The starting design was a 115-residue nanobody against a glutathione-specific gamma-glutamylcyclotransferase from Alphaproteobacteria.

Target sequence: MTDDLWVFGYGSLMWRPGFDYLESRPARLFGYHRAFCVYSWYHRGSEDAPGLVVGLDQGGSCIGQAYRIAGTDAKDVIAYLDAREMVTAVYRPIISPIRTAQGKVLARTYIADRSHPQYAGKLPFEDQAEIIRFGVGHSGINTDYLASTVDHLDELGITDGPLHSVHELVFG

Starting nanobody: EVQLVESGGGLVQTGDSLRLSCAASGSTSNILISAWFRQAPGKQRELVARVIRNGPPYYADFAKVRFTISRDTAKQTVYLQMSSLRPEDTAVYYCAVKQSGVRYWGQGTQVTVSS

The predicted pose of the binder on its target:
């Protein structure tokens, strides 16, 4: 009802936000980095042979996109994001400071829950590549997910060393 | 080309424990996933537990409390410790590994739990 809402996107929200916003800005989140740290055992893998998808894992920083949402829309957008991001509860919401060229703001984002069974931990890149190379799920093959994610990051001018390294191992 | 040999099955009573072993041989250096499956009479084969490399084990709901999967990489052996066995645990238990997209199966070991 009063203050505008800021949301930080690090993955598909950046190319498919699915909500109206007043502005967007490049932003850096500190304390978390983008990683293939979440198993997928429905969409991009199976229960006995899961795939991997992106989450925010503890440590480092992450370049992404901040969205400012009108305060009158905030409740509906939070409900939308929660439904989109918390289906299996592997992601949990946080409010965290992010840095933009115009200063710091507090933004809502969704981080990997390290206590959830779907949290894959800090796998070596070679293991990430092997899991992704052979993941197949109800939304398609895991290598298509990897390619699409890296292609969108490239279109946004974001070089993410870890994700690009895994891409090189799989496609390279 | 991985060969798997299960052992440790048998006839036991309700409440007993068993430890199944699966010894792997052949080209074992790049095994990504090690798993136990079971198949009861008239039912489809179902996952019991799996381990991916250095990750924590994953268990089917029926196994979470009573079964423990473990791996001895020096011996290239995967174990399934089963406790508090029930008649519904009666099945052929299969060891499986996945390597470079290919799944290899053992011959299976029978576990029979009498009431």
């Amino acid at each position: 009802m009063t203050d505008d809402l800021w949301v930080f996107g690090y993955g598909s929200l950046m190319w498919r936000p699915g909500f109206d916003y007043l502005e967007s800005r490049p932003a850096r989140l500190f304390g978390y980095h983008r990683a293939f740290c979440v198993y997928s055992w429905y969409h991009r893998g199976s229960e006995d042979a899961p795939g991997l998808v992106v989450g925010l894992d503890q440590g480092g920083s992450c370049i992404g996109q901040a969205y400012r949402i009108a305060g009158t829309d905030a409740k509906d957008v939070i409900a939308y994001l929660d439904a989109r991001e918390m289906v299996t509860a592997v992601y949990r919401p946080i409010i965290s400071p992010i840095r933009t060229a115009q200063g710091k703001v507090l933004a809502r984002t969704y981080i990997a829950d390290r206590s959830h069974p779907q949290y894959a931990g800090k796998l070596p890149f070679e293991d990430q590549a092997e899991i992704i190379r052979f993941g197949v799920g109800h939304s398609g093959i895991n290598t298509d997910y990897l390619a699409s994610t890296v292609d969108h990051l490239d279109e946004l001018g974001i070089t993410d060393g870890p994700l690009h390294s895994v891409h090189e191992l799989v496609f390279g | 080309e991985v060969q798997l040999v299960e052992s440790g099955g048998g006839l036991v009573q309700t409440g007993d424990s068993l430890r199944l072993s699966c010894a792997a041989s052949g080209s074992t250096s790049n095994i990504l996933i090690s798993a136990w499956f079971r198949q009861a009479p008239g039912k489809q084969r179902e996952l019991v537990a799996r381990v991916i490399r250095n990750g924590p084990p994953y268990y089917a709901d029926f196994a979470k409390v009573r079964f423990t999967i473990s791996r001895d990489t020096a011996k290239q052996t995967v174990y399934l410790q089963m406790s508090s066995l029930r008649p519904e645990d009666t099945a052929v238990y299969y060891c499986a590994v996945k390597q470079s997209g290919v799944r290899y199966w053992g011959q299976g070991t029978q576990v029979t739990v009498s009431s």

All structures here were predicted, and the binding outcomes were computed from them rather than measured. Numbering is sequential along each chain, with no antibody scheme applied.

The nanobody sat across two patches. On the target's loop residues Trp41 and Glu47 to Pro50, plus strand residue Tyr39, it placed Ile33 of CDR1, framework Phe37 and Leu47, Arg50, Ile52 and Tyr58 of CDR2, and Lys98 and Arg103 of CDR3. Its Leu32, Arg53 and Ser100 met a target helix carrying Asp127, Glu130 and Ile131.

## Variant 1: Asn54Ser

Asn54 in CDR2 had no consistent contact with the target. As a result of Asn54Ser, predicted affinity increased, and this variant became the current lead. Serine made no lasting contact either, so the contacts don't explain the gain.

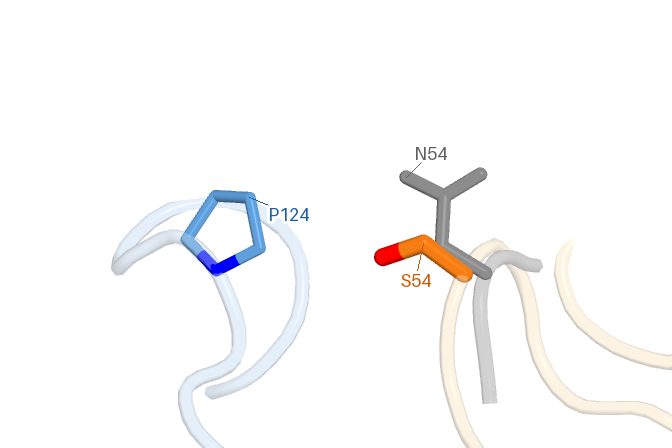
Asn54Ser near target Pro124, with the old side chain gray, the new one orange and target residues blue. Dashes in these pictures mark polar contacts in a single prediction; the description keeps to bonds found in a majority of the models.

## Variant 2: Ile52Arg

Ile52 in CDR2 rested against target Tyr39 and Pro50. What Ile52Arg produced was far weaker predicted binding, and it was dropped. No reliable pose emerged, but a long, charged side chain probably suited this nonpolar spot poorly.

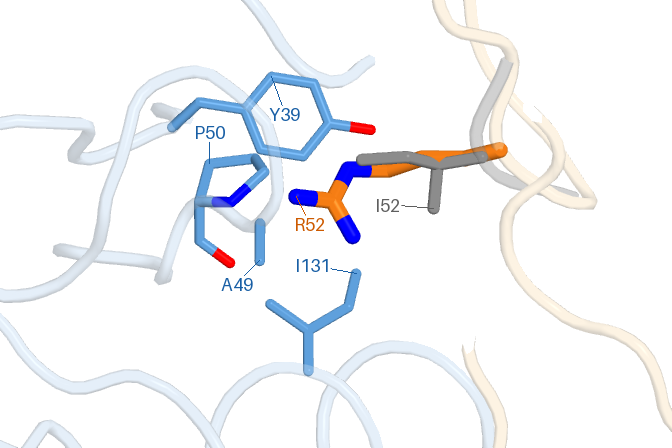
Ile52Arg overlaid on the earlier pose, with target Tyr39, Ala49, Pro50 and Ile131.

## Variant 3: Arg50Tyr

Arg50 in CDR2 hydrogen-bonded to the backbone of target Glu47 and lay against Trp41, Asp48 and Pro50. Swapping in tyrosine left a much weaker predicted binder, so arginine stayed. The variant could not be placed with confidence. A rigid ring presumably could not reproduce arginine's reach to the backbone, or its positive charge beside an acidic loop.

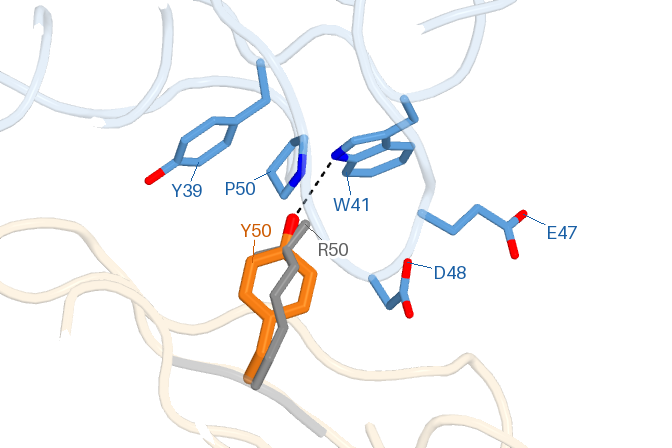
Arg50Tyr with target Tyr39, Trp41, Glu47, Asp48 and Pro50.

## Variant 4: Tyr58Asn

Tyr58 in CDR2 leaned on target Trp41 and Glu47 and hydrogen-bonded to the latter. Bottom line on Tyr58Asn: far poorer modelled binding, and the change was discarded. The pose was uncertain, though asparagine likely offered too little surface to replace the ring against the tryptophan.

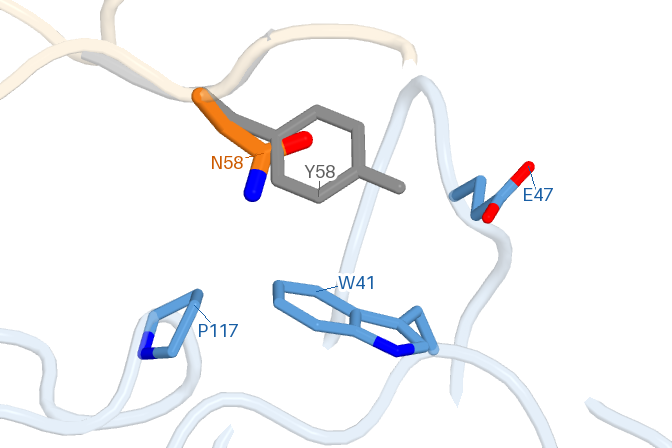
Tyr58Asn overlaid on the earlier pose, with target Trp41, Glu47 and Pro117.

## Variant 5: Arg50Phe

This change replaced the binder arginine that bonded to target Glu47's backbone with a purely nonpolar ring. With phenylalanine swapped in, the nanobody ended up a far weaker binder in the prediction, and the current lead stood. There was no dependable pose. Both aromatics had now failed here, suggesting that bulk could not substitute for arginine's polar end.

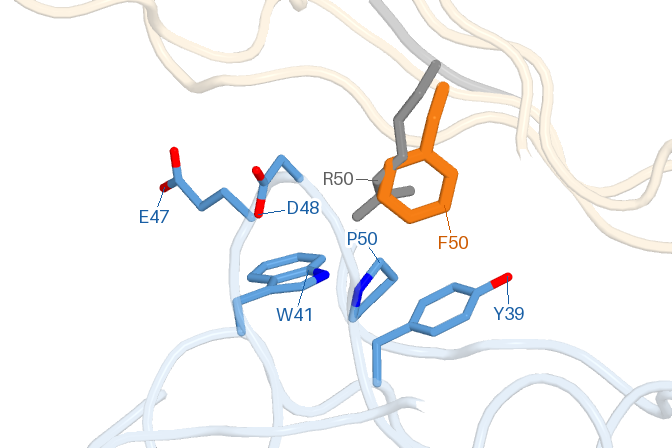
Arg50Phe with target Tyr39, Trp41, Glu47, Asp48 and Pro50.

## Variant 6: Ile52Tyr

Here a ring replaced the binder isoleucine touching target Tyr39 and Pro50. Taken alone, Ile52Tyr was predicted to bind less tightly than the current lead, and it was not kept.

Tyrosine retained both partners, reached target Trp41, and hydrogen-bonded to Trp41 and the Glu47 backbone. However, the pose shifted. Binder Leu32 traded target Glu130 for Pro50, binder Ile33 traded Ala49 for Asp48, binder Phe37 lost Asp48, and binder Arg50 gained a salt bridge to Glu47. The larger side chain may have bought its local contacts at the expense of the overall fit.

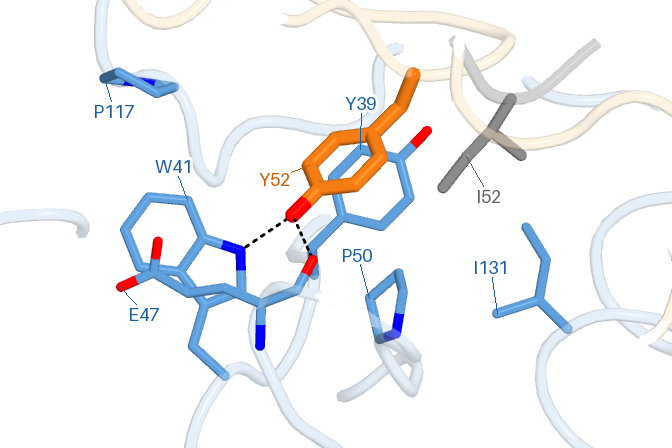
Ile52Tyr with target Tyr39, Trp41, Glu47, Pro50, Pro117 and Ile131.

## Variant 7: Tyr58Ser

Serine kept a hydroxyl at binder position 58 but removed the ring that lay on target Trp41 and Glu47. As a result, computed affinity fell sharply, and the change was set aside. No convincing pose was found. As with asparagine, the missing ring was the likely cause.

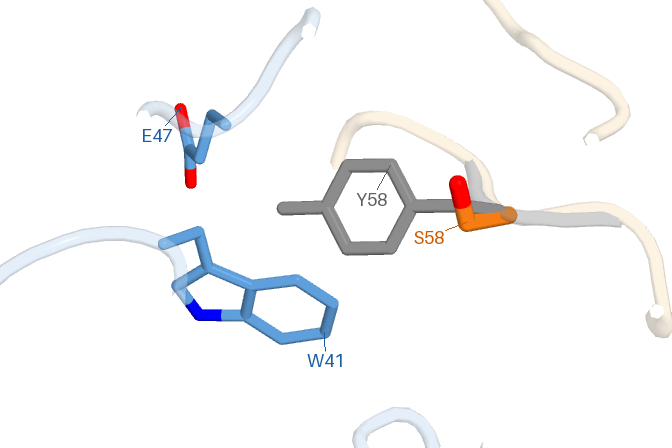
Tyr58Ser overlaid on the earlier pose, with target Trp41 and Glu47.

## Variant 8: Gln99Arg and Gly101Tyr

In CDR3, Gln99 only grazed target Glu130, and Gly101 only grazed target Phe134. What the two changes produced was much weaker predicted binding, so neither was carried forward. The nanobody's placement was unresolved. Added bulk may have disturbed the CDR3 loop, but the blame could not be assigned to either change.

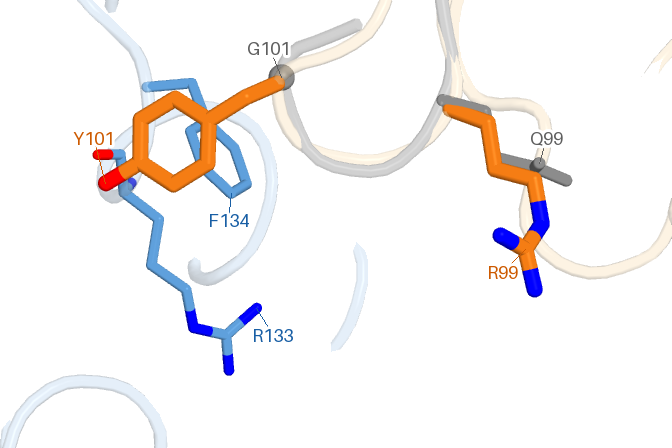
Gln99Arg and Gly101Tyr overlaid on the earlier pose, with target Arg133 and Phe134.

## Variant 9: Tyr58Phe and Lys98Ile

Binder Tyr58 had its packing against target Trp41 and Glu47 and its hydrogen bond to Glu47, while Lys98 in CDR3 merely brushed target Ala49 and Phe134. Swapping in phenylalanine and isoleucine left a stronger predicted binder, which became the current lead.

Phe58 kept both packing partners without the hydrogen bond, and Ile98 settled against target Phe134. Binder Arg53 gained a salt bridge to target Glu130, while binder Arg50 lost its packing against Trp41 and Asp48. The hydroxyl at 58 thus looked dispensable, and isoleucine plausibly suited a phenyl ring better than lysine had, although neither change was tested alone.

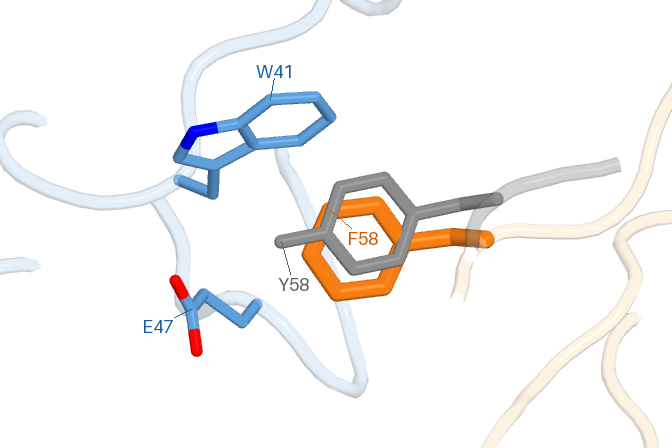
Tyr58Phe with target Trp41 and Glu47.

## Variant 10: Gly101Ser

Gly101 in CDR3 now skimmed target Glu130 and Phe134. Bottom line on Gly101Ser: improved binding in the model, making this the current lead. Serine touched target Glu130, Arg133 and Phe134 only lightly, so the contacts explain little. It may have steadied the loop, since serine allows fewer backbone conformations than glycine.

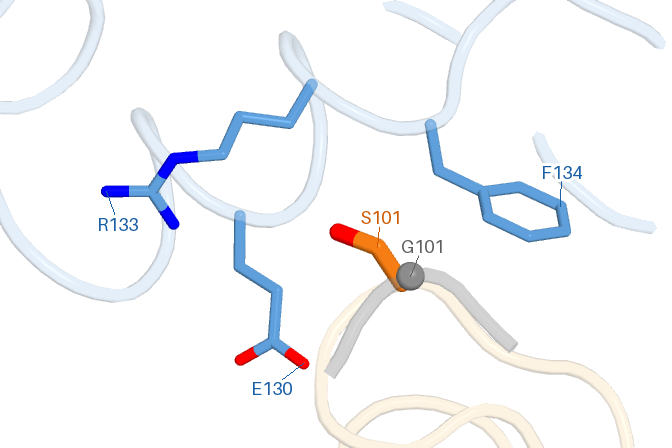
Gly101Ser with target Glu130, Arg133 and Phe134.

## Variant 11: Phe58Gln

Binder Phe58 lay against target Trp41 and Glu47. With glutamine swapped in, the nanobody ended up a far weaker predicted binder, so phenylalanine remained. No trustworthy pose resulted. Glutamine is longer than asparagine or serine, so its failure suggested that the site favored a flat aromatic face over reach alone.

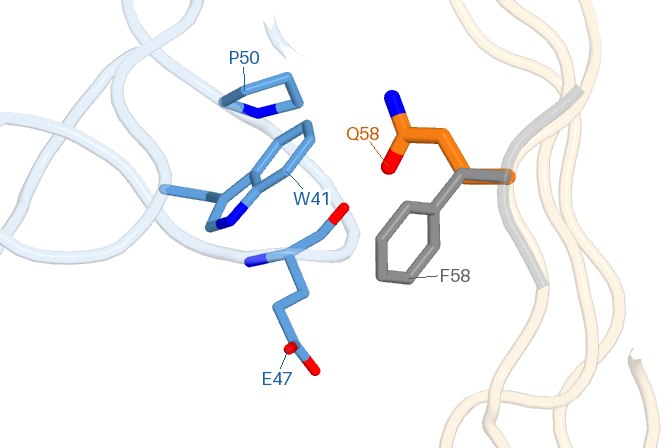
Phe58Gln overlaid on the earlier pose, with target Trp41, Glu47 and Pro50.

## Variant 12: Leu32Phe and Ile98Tyr

Both binder residues faced the target helix, Leu32 of CDR1 against Glu130 and Ile131, and Ile98 against Phe134. Taken as a pair, the changes were expected to bind far less tightly than the current lead, and both were dropped. The pose was indeterminate, though two larger rings could have crowded the helix.

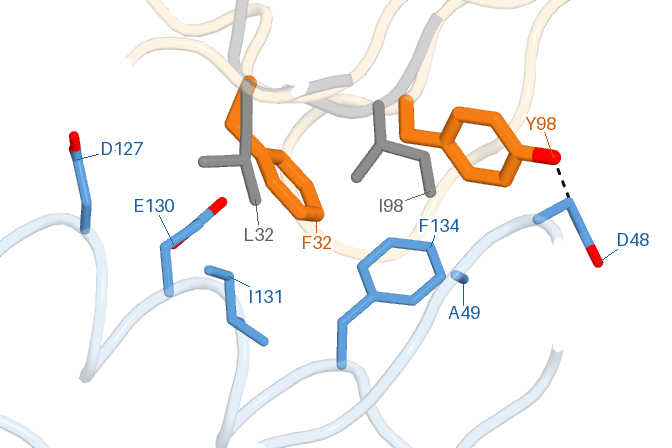
Leu32Phe and Ile98Tyr with target Asp48, Ala49, Asp127, Glu130, Ile131 and Phe134.

## Variant 13: Leu32Phe

This variant changed only the binder leucine resting on target Glu130 and Ile131. As a result, predicted affinity dropped steeply, and leucine was retained. Again no clear pose formed, perhaps because the ring did not fit leucine's space. This change was enough for a large loss by itself, leaving the effect of Ile98Tyr unknown.

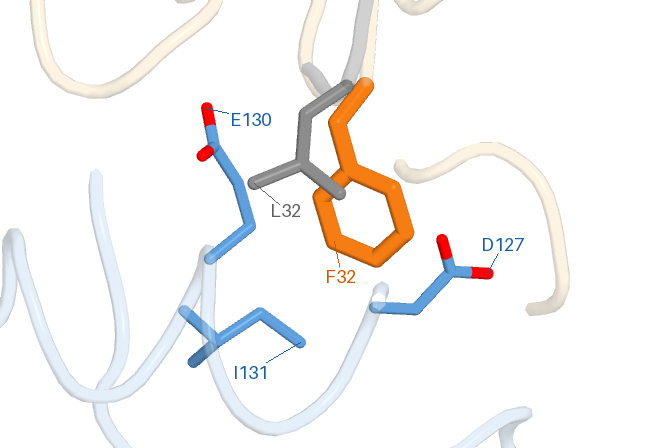
Leu32Phe with target Asp127, Glu130 and Ile131.

## Variant 14: Ile52Arg and Phe58Gly

Binder Ile52 covered target Tyr39 and Pro50, and binder Phe58 covered Trp41 and Glu47. What arginine and glycine produced was far weaker computed binding, and the current lead was unchanged. No pose could be trusted. The result fitted the earlier losses from arginine at 52 and from removing the ring at 58.

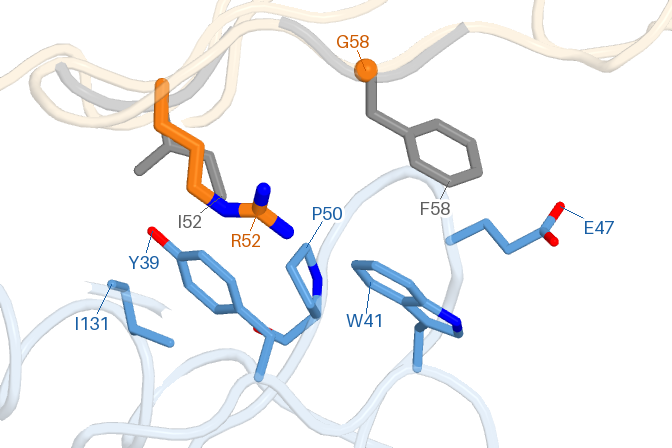
Ile52Arg and Phe58Gly overlaid on the earlier pose, with target Tyr39, Trp41, Glu47, Pro50 and Ile131.

## Variant 15: Ser101Phe

Binder Ser101 made only glancing contact with target Glu130, Arg133 and Phe134. Swapping in phenylalanine left a weaker predicted binder, so serine stayed. Phe101 packed against target Glu130 and Arg133, and its backbone hydrogen-bonded to Glu130, but binder Ile33 lost target Ala49. Bulk at the helix may have loosened the fit on the loop patch.

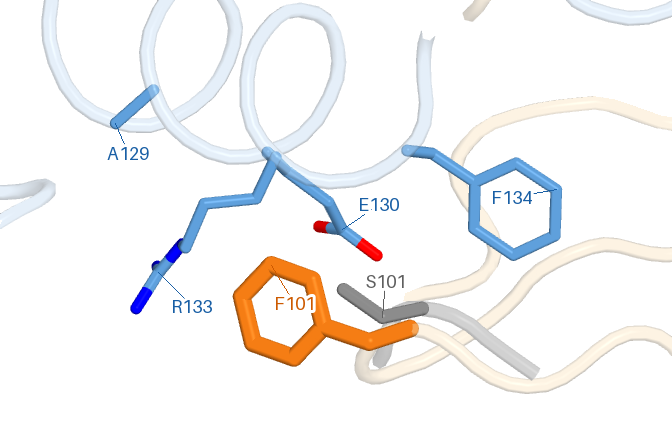
Ser101Phe with target Ala129, Glu130, Arg133 and Phe134.

## Variant 16: Ser100Asp

Ser100 in CDR3 hydrogen-bonded through its backbone to target Glu130. Bottom line on Ser100Asp: predicted binding was about the same, and the change was not adopted. Aspartate kept the bond while putting a negative charge near the glutamate. It was probably tolerated because the bond did not involve the binder's side chain.

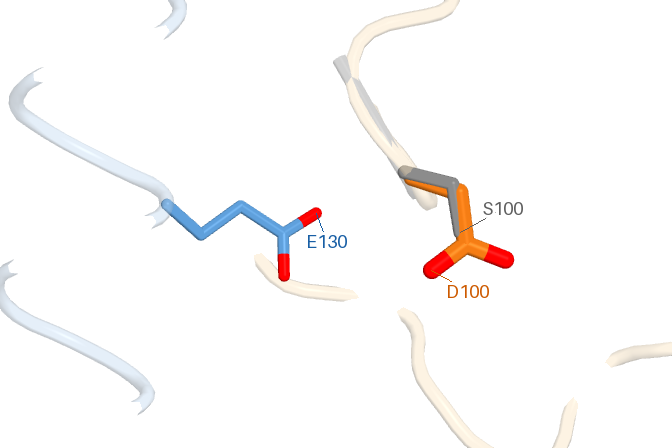
Ser100Asp with target Glu130.

## Variant 17: Arg50Lys and Ile52Leu

Binder Arg50 bonded to target Glu47's backbone and touched Asp48 and Pro50, while binder Ile52 sat on Tyr39 and Pro50. With lysine and leucine swapped in, the nanobody ended up a much weaker modelled binder, and neither was kept. It had no well-defined pose. Charge and hydrophobicity were preserved, so exact shape or hydrogen-bond geometry probably mattered at one or both positions.

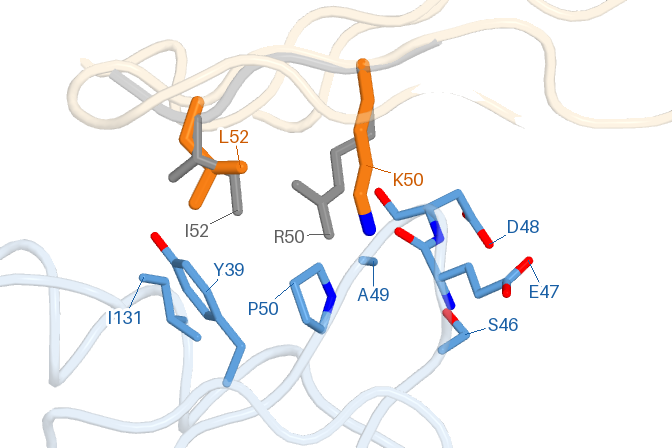
Arg50Lys and Ile52Leu overlaid on the earlier pose, with target Tyr39, Ser46 to Pro50, and Ile131.

## The final design and what the target favors

The best design was variant 10, carrying Asn54Ser, Tyr58Phe, Lys98Ile and Gly101Ser. It was predicted to bind far better than the start, with a confidently modelled interface.

Final nanobody: EVQLVESGGGLVQTGDSLRLSCAASGSTSNILISAWFRQAPGKQRELVARVIRSGPPFYADFAKVRFTISRDTAKQTVYLQMSSLRPEDTAVYYCAVIQSSVRYWGQGTQVTVSS

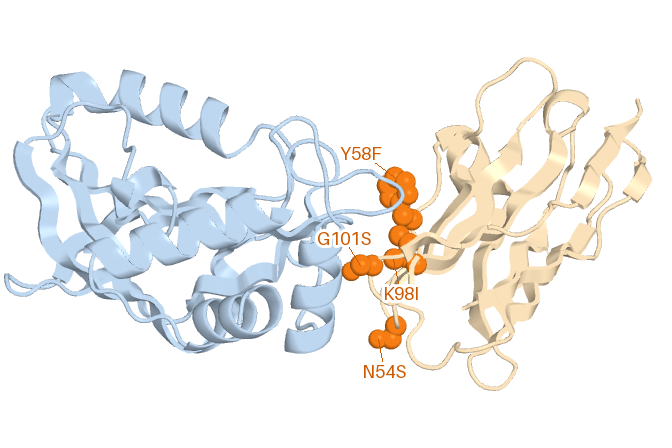
The final complex, with the target pale blue, the binder pale orange and side chains that differ from the start as orange spheres.

On the target's loop patch, the predictions favored three CDR2 residues: arginine at 50 to reach the Glu47 backbone, isoleucine at 52 against Tyr39 and Pro50, and an aromatic ring at 58 against Trp41. Binder Ile33, Phe37, Leu47 and Arg103 supported this patch but were never varied.

Along the target helix, they favored binder leucine at 32 against Glu130 and Ile131 and, alongside Phe58, isoleucine at 98 against Phe134. Binder Arg53, also never varied, formed salt bridges to Asp127 and Glu130, while position 100 contributed its backbone and accepted serine or aspartate. Serine was preferred at binder positions 54 and 101 despite little contact.

The predictions argued against aromatics at binder position 50, arginine or tyrosine at 52, ringless residues at 58, and phenylalanine at 32 or 101. Even the conservative pairing of Lys50 and Leu52 fared badly, and new local contacts did not pay off at 52 or 101, where contacts elsewhere were lost.